# Nanobody design against a Neorhizobium DUF6894 protein

The starting design is a 124-residue nanobody (VHH) that sits across strands, a helix and nearby loops of its target, a DUF6894 domain-containing protein from Neorhizobium. All structures and binding outcomes here are computed predictions, not assay measurements.

Target, possibly a single domain of the protein: MQRFFFHINFTGKFITALEGVEFADLDAARNSALRAIRELAADSLAARAKFTLRSARICSEKGEVLAEIFVPEAIREMIPVDLL

Starting design: QVQLQESGGGLVQAGGSLRLSCATSTHLKKLFAMAWFRQAPGKEREFVAVLFVALLVRDYANSVKNRFTISRDNAKNTVYLQMNSLKPEDTAVYYCAASRTDSDFDDPDEYENWGQGTQVTVSS

Here is the predicted structure of the unmutated complex.
């Protein structure tokens, strides 16, 4: 188990996590963030609400940036290429 | 339509601790965010803390960082605010708020669901 820190980038605001979350590895942390982002986006779309979440940045305990999940790319990957 | 009920307020000496609770009528995981705000007499309602439920991320107003902790109990559909090292300046009515969708988390006008508030009074 490794500890990862999720920093959240909203339009106009950046929130630095004060507490870490444990996952087996970076891929598990990345997949958890993807799932959460997609669920939140779906809920906002259904409610016709604005959606200001831009990215989730995954950092190590030492502060090293290990990955960043950008919301537009996460959503776009669910759309068949022939529909774009 | 989400009903919120605060409890746990009261009178406490400076330096003391209180834990506030906010029970919800829905499963917490159906919410985007749960937040605490406070309002002192003659002042605007101000942000205290937020929990982004799906992302397991917490944030705090600078004035309460390292003294207050937001947490949850999914089985009880309840969010908590642990308040330590209380100061007279923390005296206010504390409100919990919930949003089912993305919003400006520190703007009270962006929350559609509110509790009735619980009074916290910190004496010096």
């Amino acid at each position: 188990m490794q500890r990862f820190f999720f920093h959240i980038n909203f339009t106009g605001k950046f929130i630095t996590a004060l507490e870490g979350v444990e996952f087996a590895d970076l891929d598990a942390a990345r997949n958890s963030a993807l799932r959460a982002i997609r669920e939140l986006a779906a809920d906002s779309l259904a409610a016709r609400a604005k959606f200001t979440l831009r990215s989730a940045r995954i950092c190590s305990e030492k502060g090293e940036v290990l990955a960043e999940i950008f919301v537009p790319e996460a959503i776009r990957e669910m759309i068949p290429v022939d529909l774009l | 339509q989400v009903q919120l009920q605060e409890s746990g307020g009261g009178l406490v000496q400076a330096g003391g601790s209180l834990r506030l609770s906010c029970a919800t009528s829905t499963h917490l995981k159906k919410l985007f965010a749960m937040a605490w705000f406070r309002q002192a007499p003659g002042k605007e309602r101000e942000f205290v803390a937020v929990l982004f439920v799906a992302l397991l991320v917490r944030d705090y107003a600078n004035s309460v960082k390292n003294r207050f902790t937001i947490s949850r109990d999914n089985a009880k559909n309840t969010v908590y605010l642990q308040m330590n090292s209380l100061k007279p300046e923390d005296t206010a009515v504390y409100y919990c708020a919930a949003s089912r969708t993305d919003s400006d988390f520190d703007d009270p006008d962006e929350y559609e669901n509110w509790g009735q508030g619980t009074q916290v009074t910190v004496s010096s």

Numbering is sequential along each chain and follows no antibody scheme. In CDR2, binder F52, L55, L56 and V57 cover target strand residues F6, I8, F10, I15 and V21, along with helix residue A36, while binder R58 forms a salt bridge with target E19. From CDR1, F32 rests on target F10 and L40, and framework Y60 meets target L18. CDR3 reaches the target loop from A49 to L53 with T101 and D102, and target K13 with F105 and D106.

## 1. V57T

Binder V57, in CDR2, packs against target strand residues F6 and I8. With threonine here, expected affinity is about the same, so the starting design remains the running best.

T57 still touches I8 and trades the packing on F6 for a hydrogen bond to its backbone. Threonine is shaped like valine, with a hydroxyl replacing a methyl, and the polar gain may simply offset the nonpolar loss.

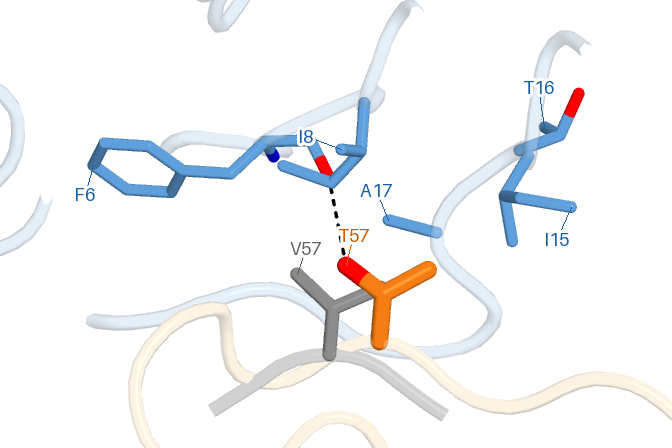
V57T near target F6, I8 and I15, with the old side chain in gray, the new one in orange and target residues in blue. Throughout, dashed lines are the polar contacts of just the one model drawn; the text goes by what most predictions agree on, which may be fewer bonds.

## 2. F32Y

In CDR1, binder F32 lies against target F10 and L40. Adding a hydroxyl to its ring is expected to make little difference to affinity, and F32 stays.

Y32 keeps the contact with L40 but loses F10, which suggests that the latter contributes little from this position.

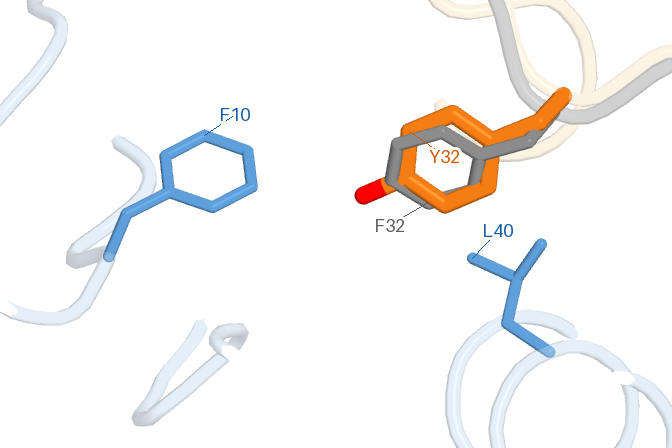
F32Y beside target F10 and L40.

## 3. D106E

Binder D106, in CDR3, forms a salt bridge with target K13. Lengthening it to glutamate leaves predicted affinity essentially level, and the change is not kept.

E106 makes the same bridge, probably because a flexible lysine can reach either acid. Elsewhere, binder R58 stops packing on target E19.

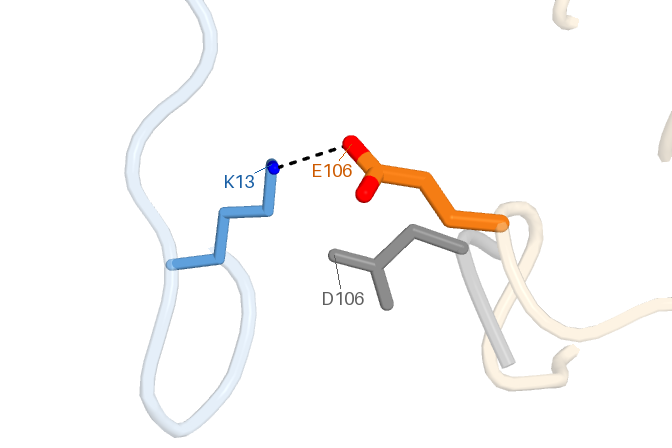
D106E beside target K13.

## 4. F52Y, R58I, T101I and F105L

In CDR2, F52 packs on target F10 and I15, and R58 pairs with target E19. In CDR3, T101 touches target A49, and F105 lies on target K13 and I15. Together the four changes are expected to reduce affinity, so the starting design stands.

The variant cannot be placed reliably on the target, leaving no new contacts to read. Putting a hydroxyl into a hydrophobic contact or removing a charge pair could each be costly, but the effects cannot be separated.

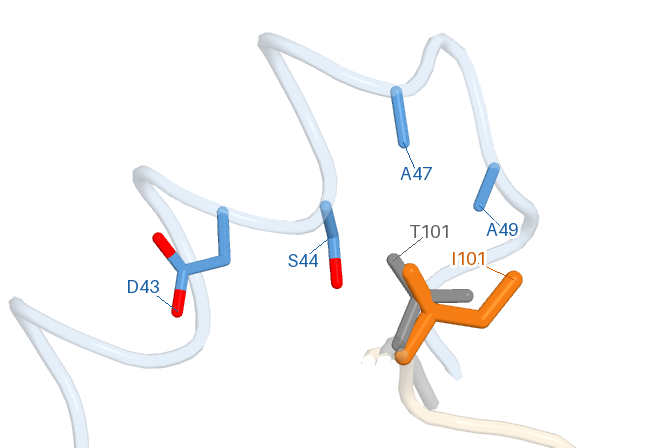
T101I with target D43, S44, A47 and A49.

## 5. F52I, A54I, V57W and T101I

Binder F52 and V57 cover the target's hydrophobic strands, A54 only grazes target helix residues A36 and L40, and T101 rests on target A49. This combination is expected to reduce affinity and is dropped.

Its binding position is uncertain. All the new side chains are hydrophobic, but a hydrophobic surface also demands the right shape, and tryptophan is far bulkier than valine. That is only one possible cause among the four changes.

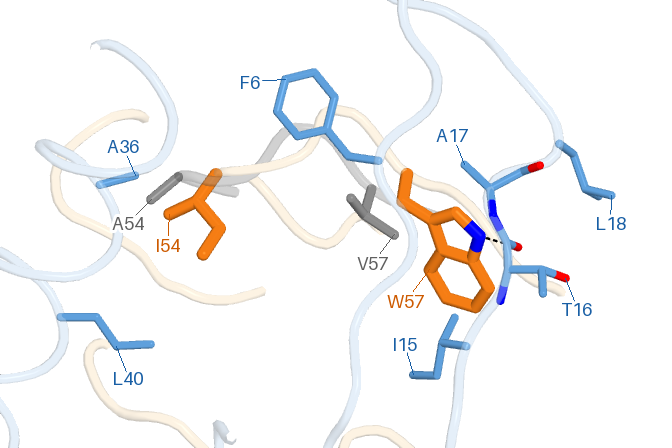
V57W and A54I among target F6, I15, A17, A36 and L40.

## 6. A54R

This round changes only binder A54, the CDR2 residue that brushes target A36 and L40. Arginine is expected to enhance affinity, and the variant becomes the running best.

R54 packs on L40 and forms a salt bridge with target D43, while binder L55 gains a contact with target L53. Arginine appears to suit a helix face that mixes nonpolar and acidic residues: its hydrocarbon stem can lie on the leucine while its charged tip reaches the acid.

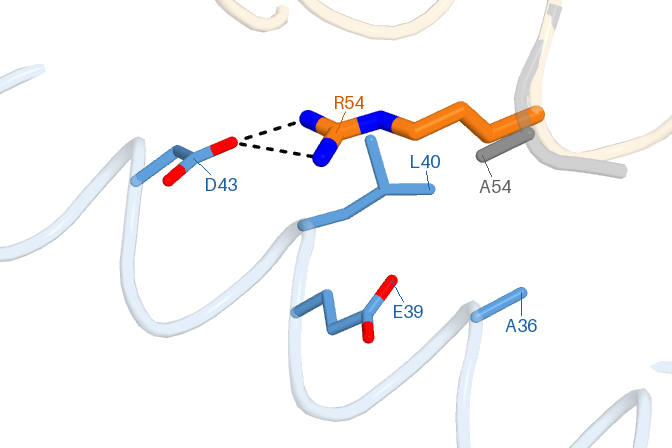
A54R beside target A36, E39, L40 and D43.

## 7. M34V, V57T, R58P and D102E

In the running best, CDR1 residue M34 has no steady target contact, V57 packs on target I8 and I15, and R58 pairs with target E19. In CDR3, D102 packs on target F51 and T52 and hydrogen bonds to T52, including its backbone. The set is expected to enhance affinity, and all four changes are carried forward with R54.

V34 likewise makes no steady contact. T57 hydrogen bonds to the backbone of target F6 and packs on I8 and A17, while P58 gives up the salt bridge and only skims target I15. The longer E102 keeps the bonds to T52 and also reaches target F10. Binder R54 now packs on target E39 too, and binder L55 exchanges target L53 for F10.

Proline may stiffen CDR2 and glutamate may fill more of the interface, but no single change can take the credit. V57T alone made little difference in round 1.

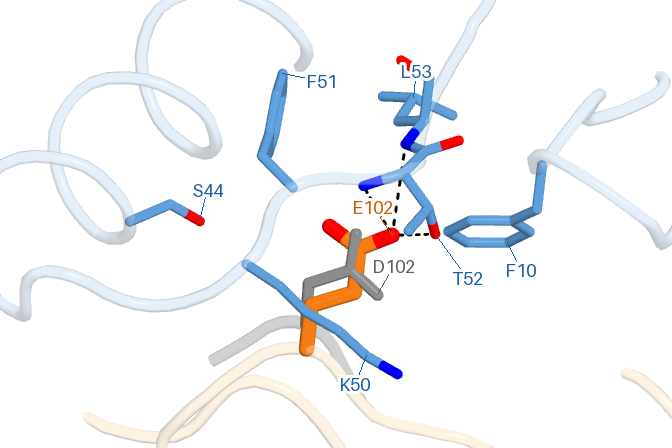
D102E with target F10, K50, F51, T52 and L53.

## 8. S99A

Binder S99, in CDR3, has no lasting contact with the target. Affinity is expected to hold steady with alanine, and the running best keeps serine.

A99 makes no lasting contact either, so the hydroxyl seems to matter little.

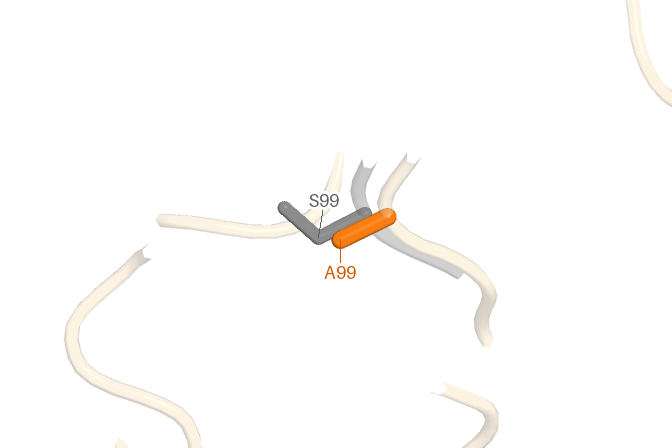
S99A, with no target residue near enough to be drawn.

## 9. S103P

Also in CDR3, binder S103 makes only glancing contact with target loop residue K50. Proline here is expected to enhance affinity, making this variant the running best.

P103 touches K50 just as lightly, and binder D106 loses its salt bridge with target K13, so the contacts do not explain the gain. Proline restricts backbone rotation and may hold the loop beside binder E102 in a shape suited to binding.

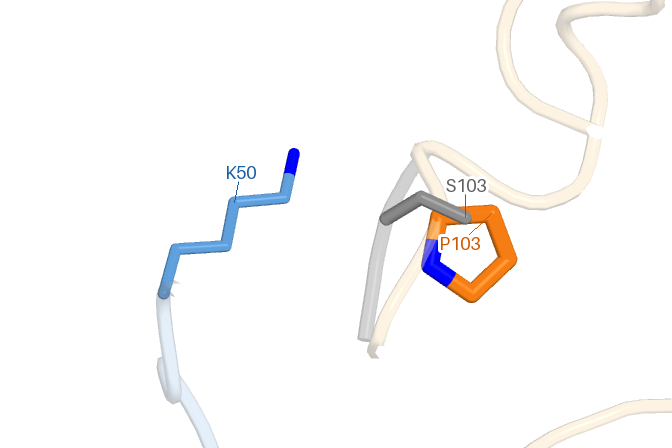
S103P beside target K50.

## 10. F52Y, R54Y, T101D and D104G

Binder F52 packs on target F10 and I15, while R54 lies on target L40 and now forms salt bridges with E39 and D43. In CDR3, T101 touches target A49 and D104 pairs with target K50. Changing all four is expected to reduce affinity sharply, and none is kept.

No dependable complex emerges. Tyrosine and glycine cannot supply the charges of R54 and D104, and aspartate puts a charge beside nonpolar A49. Any of these, or the hydroxyl at 52, may contribute.

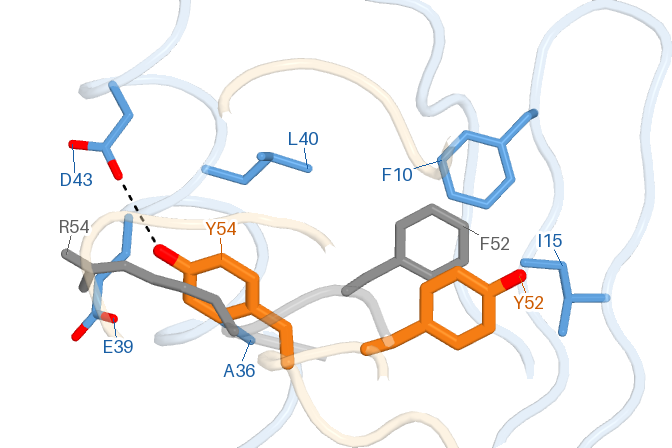
R54Y and F52Y with target F10, I15, E39, L40 and D43.

## 11. F52P, L55Y, P58Y and F105P

In CDR2, F52 covers target F10 and I15, L55 packs on target F10 and L40, and P58 skims target I15. In CDR3, F105 rests on target K13. The variant is expected to reduce affinity greatly and is set aside.

Its placement is too uncertain to assign contacts. Introducing two prolines and removing another could reshape both loops, while the hydrophobic contact with F10 is altered at both 52 and 55.

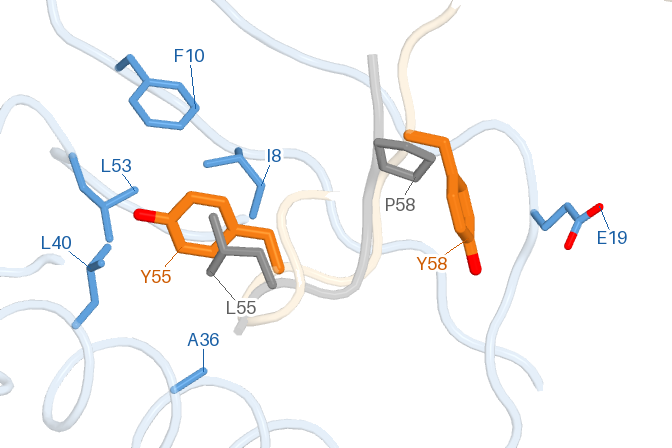
L55Y and P58Y with target I8, F10, E19, A36 and L40.

## 12. L56F, T57Y, T101V and F105V

Binder L56 packs against target strand residues F6, V21 and F23, and its neighbor T57 bonds to the F6 backbone and touches I8 and A17. Binder T101 and F105 meet target A49 and K13, respectively. These changes are expected to reduce affinity by a wide margin, so the running best stands.

The prediction settles on no reliable arrangement. Adjacent aromatic rings may crowd CDR2 against the strands, although the CDR3 changes could share the blame.

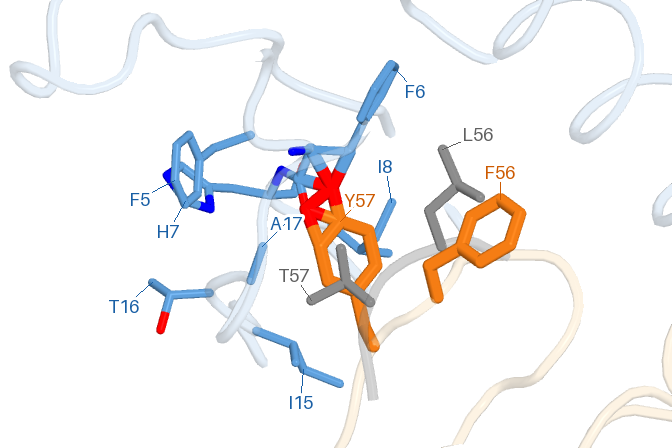
T57Y and L56F with target F6, H7, I8, I15 and A17.

## 13. T57I

Here the only change is to binder T57, with its hydrogen bond to the target F6 backbone and its packing on I8 and A17. Isoleucine is expected to reduce affinity substantially, and threonine stays.

I57 packs on target I8 and I15, without the hydrogen bond. Its neighbors are affected too: binder L56 loses target F6 and F23, and binder L55 exchanges target F10 for L53. Valine also lacked the bond yet matched threonine in round 1, so the bond is unlikely to be the whole explanation. The larger side chain may displace CDR2, or the loop may depend more on threonine now that P58 follows it.

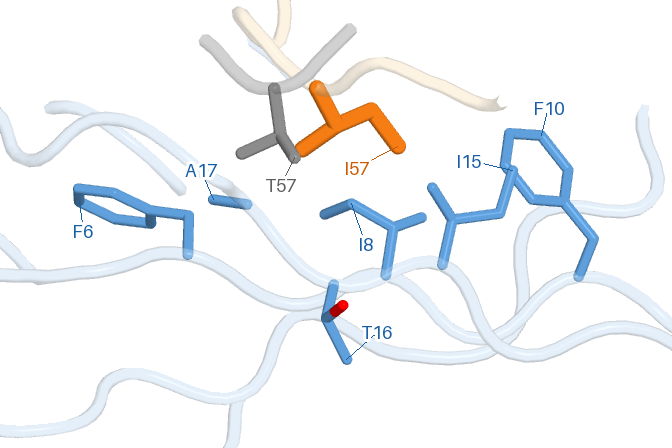
T57I among target F6, I8, F10, I15 and A17.

## 14. K30S

Binder K30, in CDR1, makes no steady contact with the target. Serine is expected to leave affinity much as it is and is not adopted.

S30 also stays out of the interface, consistent with a charge that contributes little to binding.

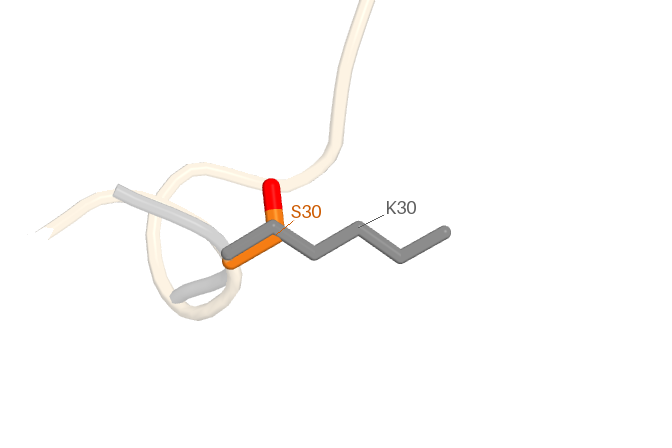
K30S, with no target residue close enough to appear.

## 15. F52P, R54Y, T57H and F105N

Binder F52 packs on target F10 and I15, R54 pairs with target E39 and D43, T57 bonds to the target F6 backbone, and F105 lies on target K13. Replacing them together is expected to reduce affinity severely, and the running best is unchanged.

The variant has no trustworthy binding position. It loses aromatic packing and a positive charge while adding bulk at 57, so several causes are plausible.

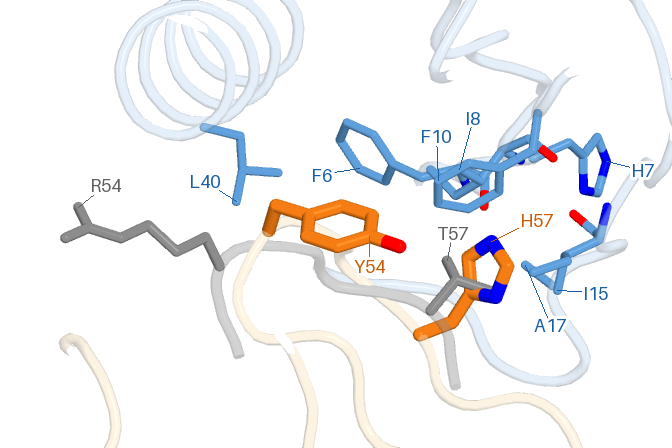
T57H and R54Y, with the variant laid onto the earlier design's pose, near target F6, I8, F10, I15 and L40.

## 16. L55A

In CDR2, binder L55 packs between target F10, on a strand, and L40, on the helix. Trimming it to alanine is expected to reduce affinity drastically, so leucine is retained.

This change alone leaves the complex without a reliable predicted arrangement. Leucine probably plugs a hydrophobic gap that alanine's methyl group is too small to fill.

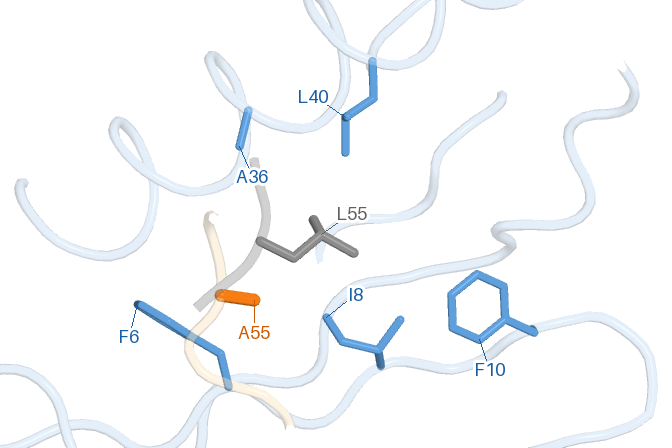
L55A among target F6, I8, F10, A36 and L40.

## The best design

The overall best is the design from round 9, carrying M34V, A54R, V57T, R58P, D102E and S103P. Its interface is predicted with confidence, and together the changes are expected to enhance affinity greatly over the start.

Final design: QVQLQESGGGLVQAGGSLRLSCATSTHLKKLFAVAWFRQAPGKEREFVAVLFVRLLTPDYANSVKNRFTISRDNAKNTVYLQMNSLKPEDTAVYYCAASRTEPDFDDPDEYENWGQGTQVTVSS

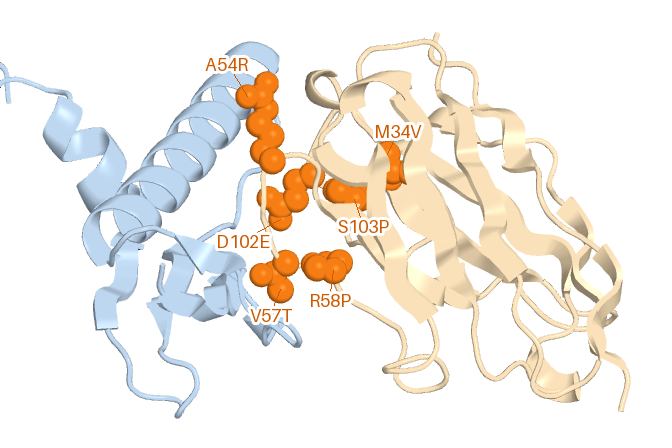
The whole final complex, with the target in pale blue, the binder in pale orange and side chains that differ from the start as orange spheres.

## What this target wants from a binder

The predictions favor a closely fitted hydrophobic CDR2. Binder L55, against target F10 and L40, has the clearest support. Beside it, binder F52 covers target F10 and I15, and binder L56 covers target F6, V21 and F23, though neither was changed alone. Position 57 favors a compact side chain, with threonine able to bond to the target F6 backbone. An aromatic residue at binder 32 adds packing on target L40.

Around this core, the predictions favor a long, positive side chain at 54, reaching over target L40 to E39 and D43. In CDR3, the best design uses E102 to hydrogen bond to target T52, and D104 and E110 to pair with target K50. Proline is favored at 103, possibly for loop shape. The changes tried at 30, 99 and 106 matter little, and the best design does without the original salt bridge to target E19.

The predictions argue against shrinking L55 to alanine or enlarging T57 to isoleucine. Combinations that replace F52 or put an aromatic residue at 57 also fare poorly, although their individual costs remain unresolved.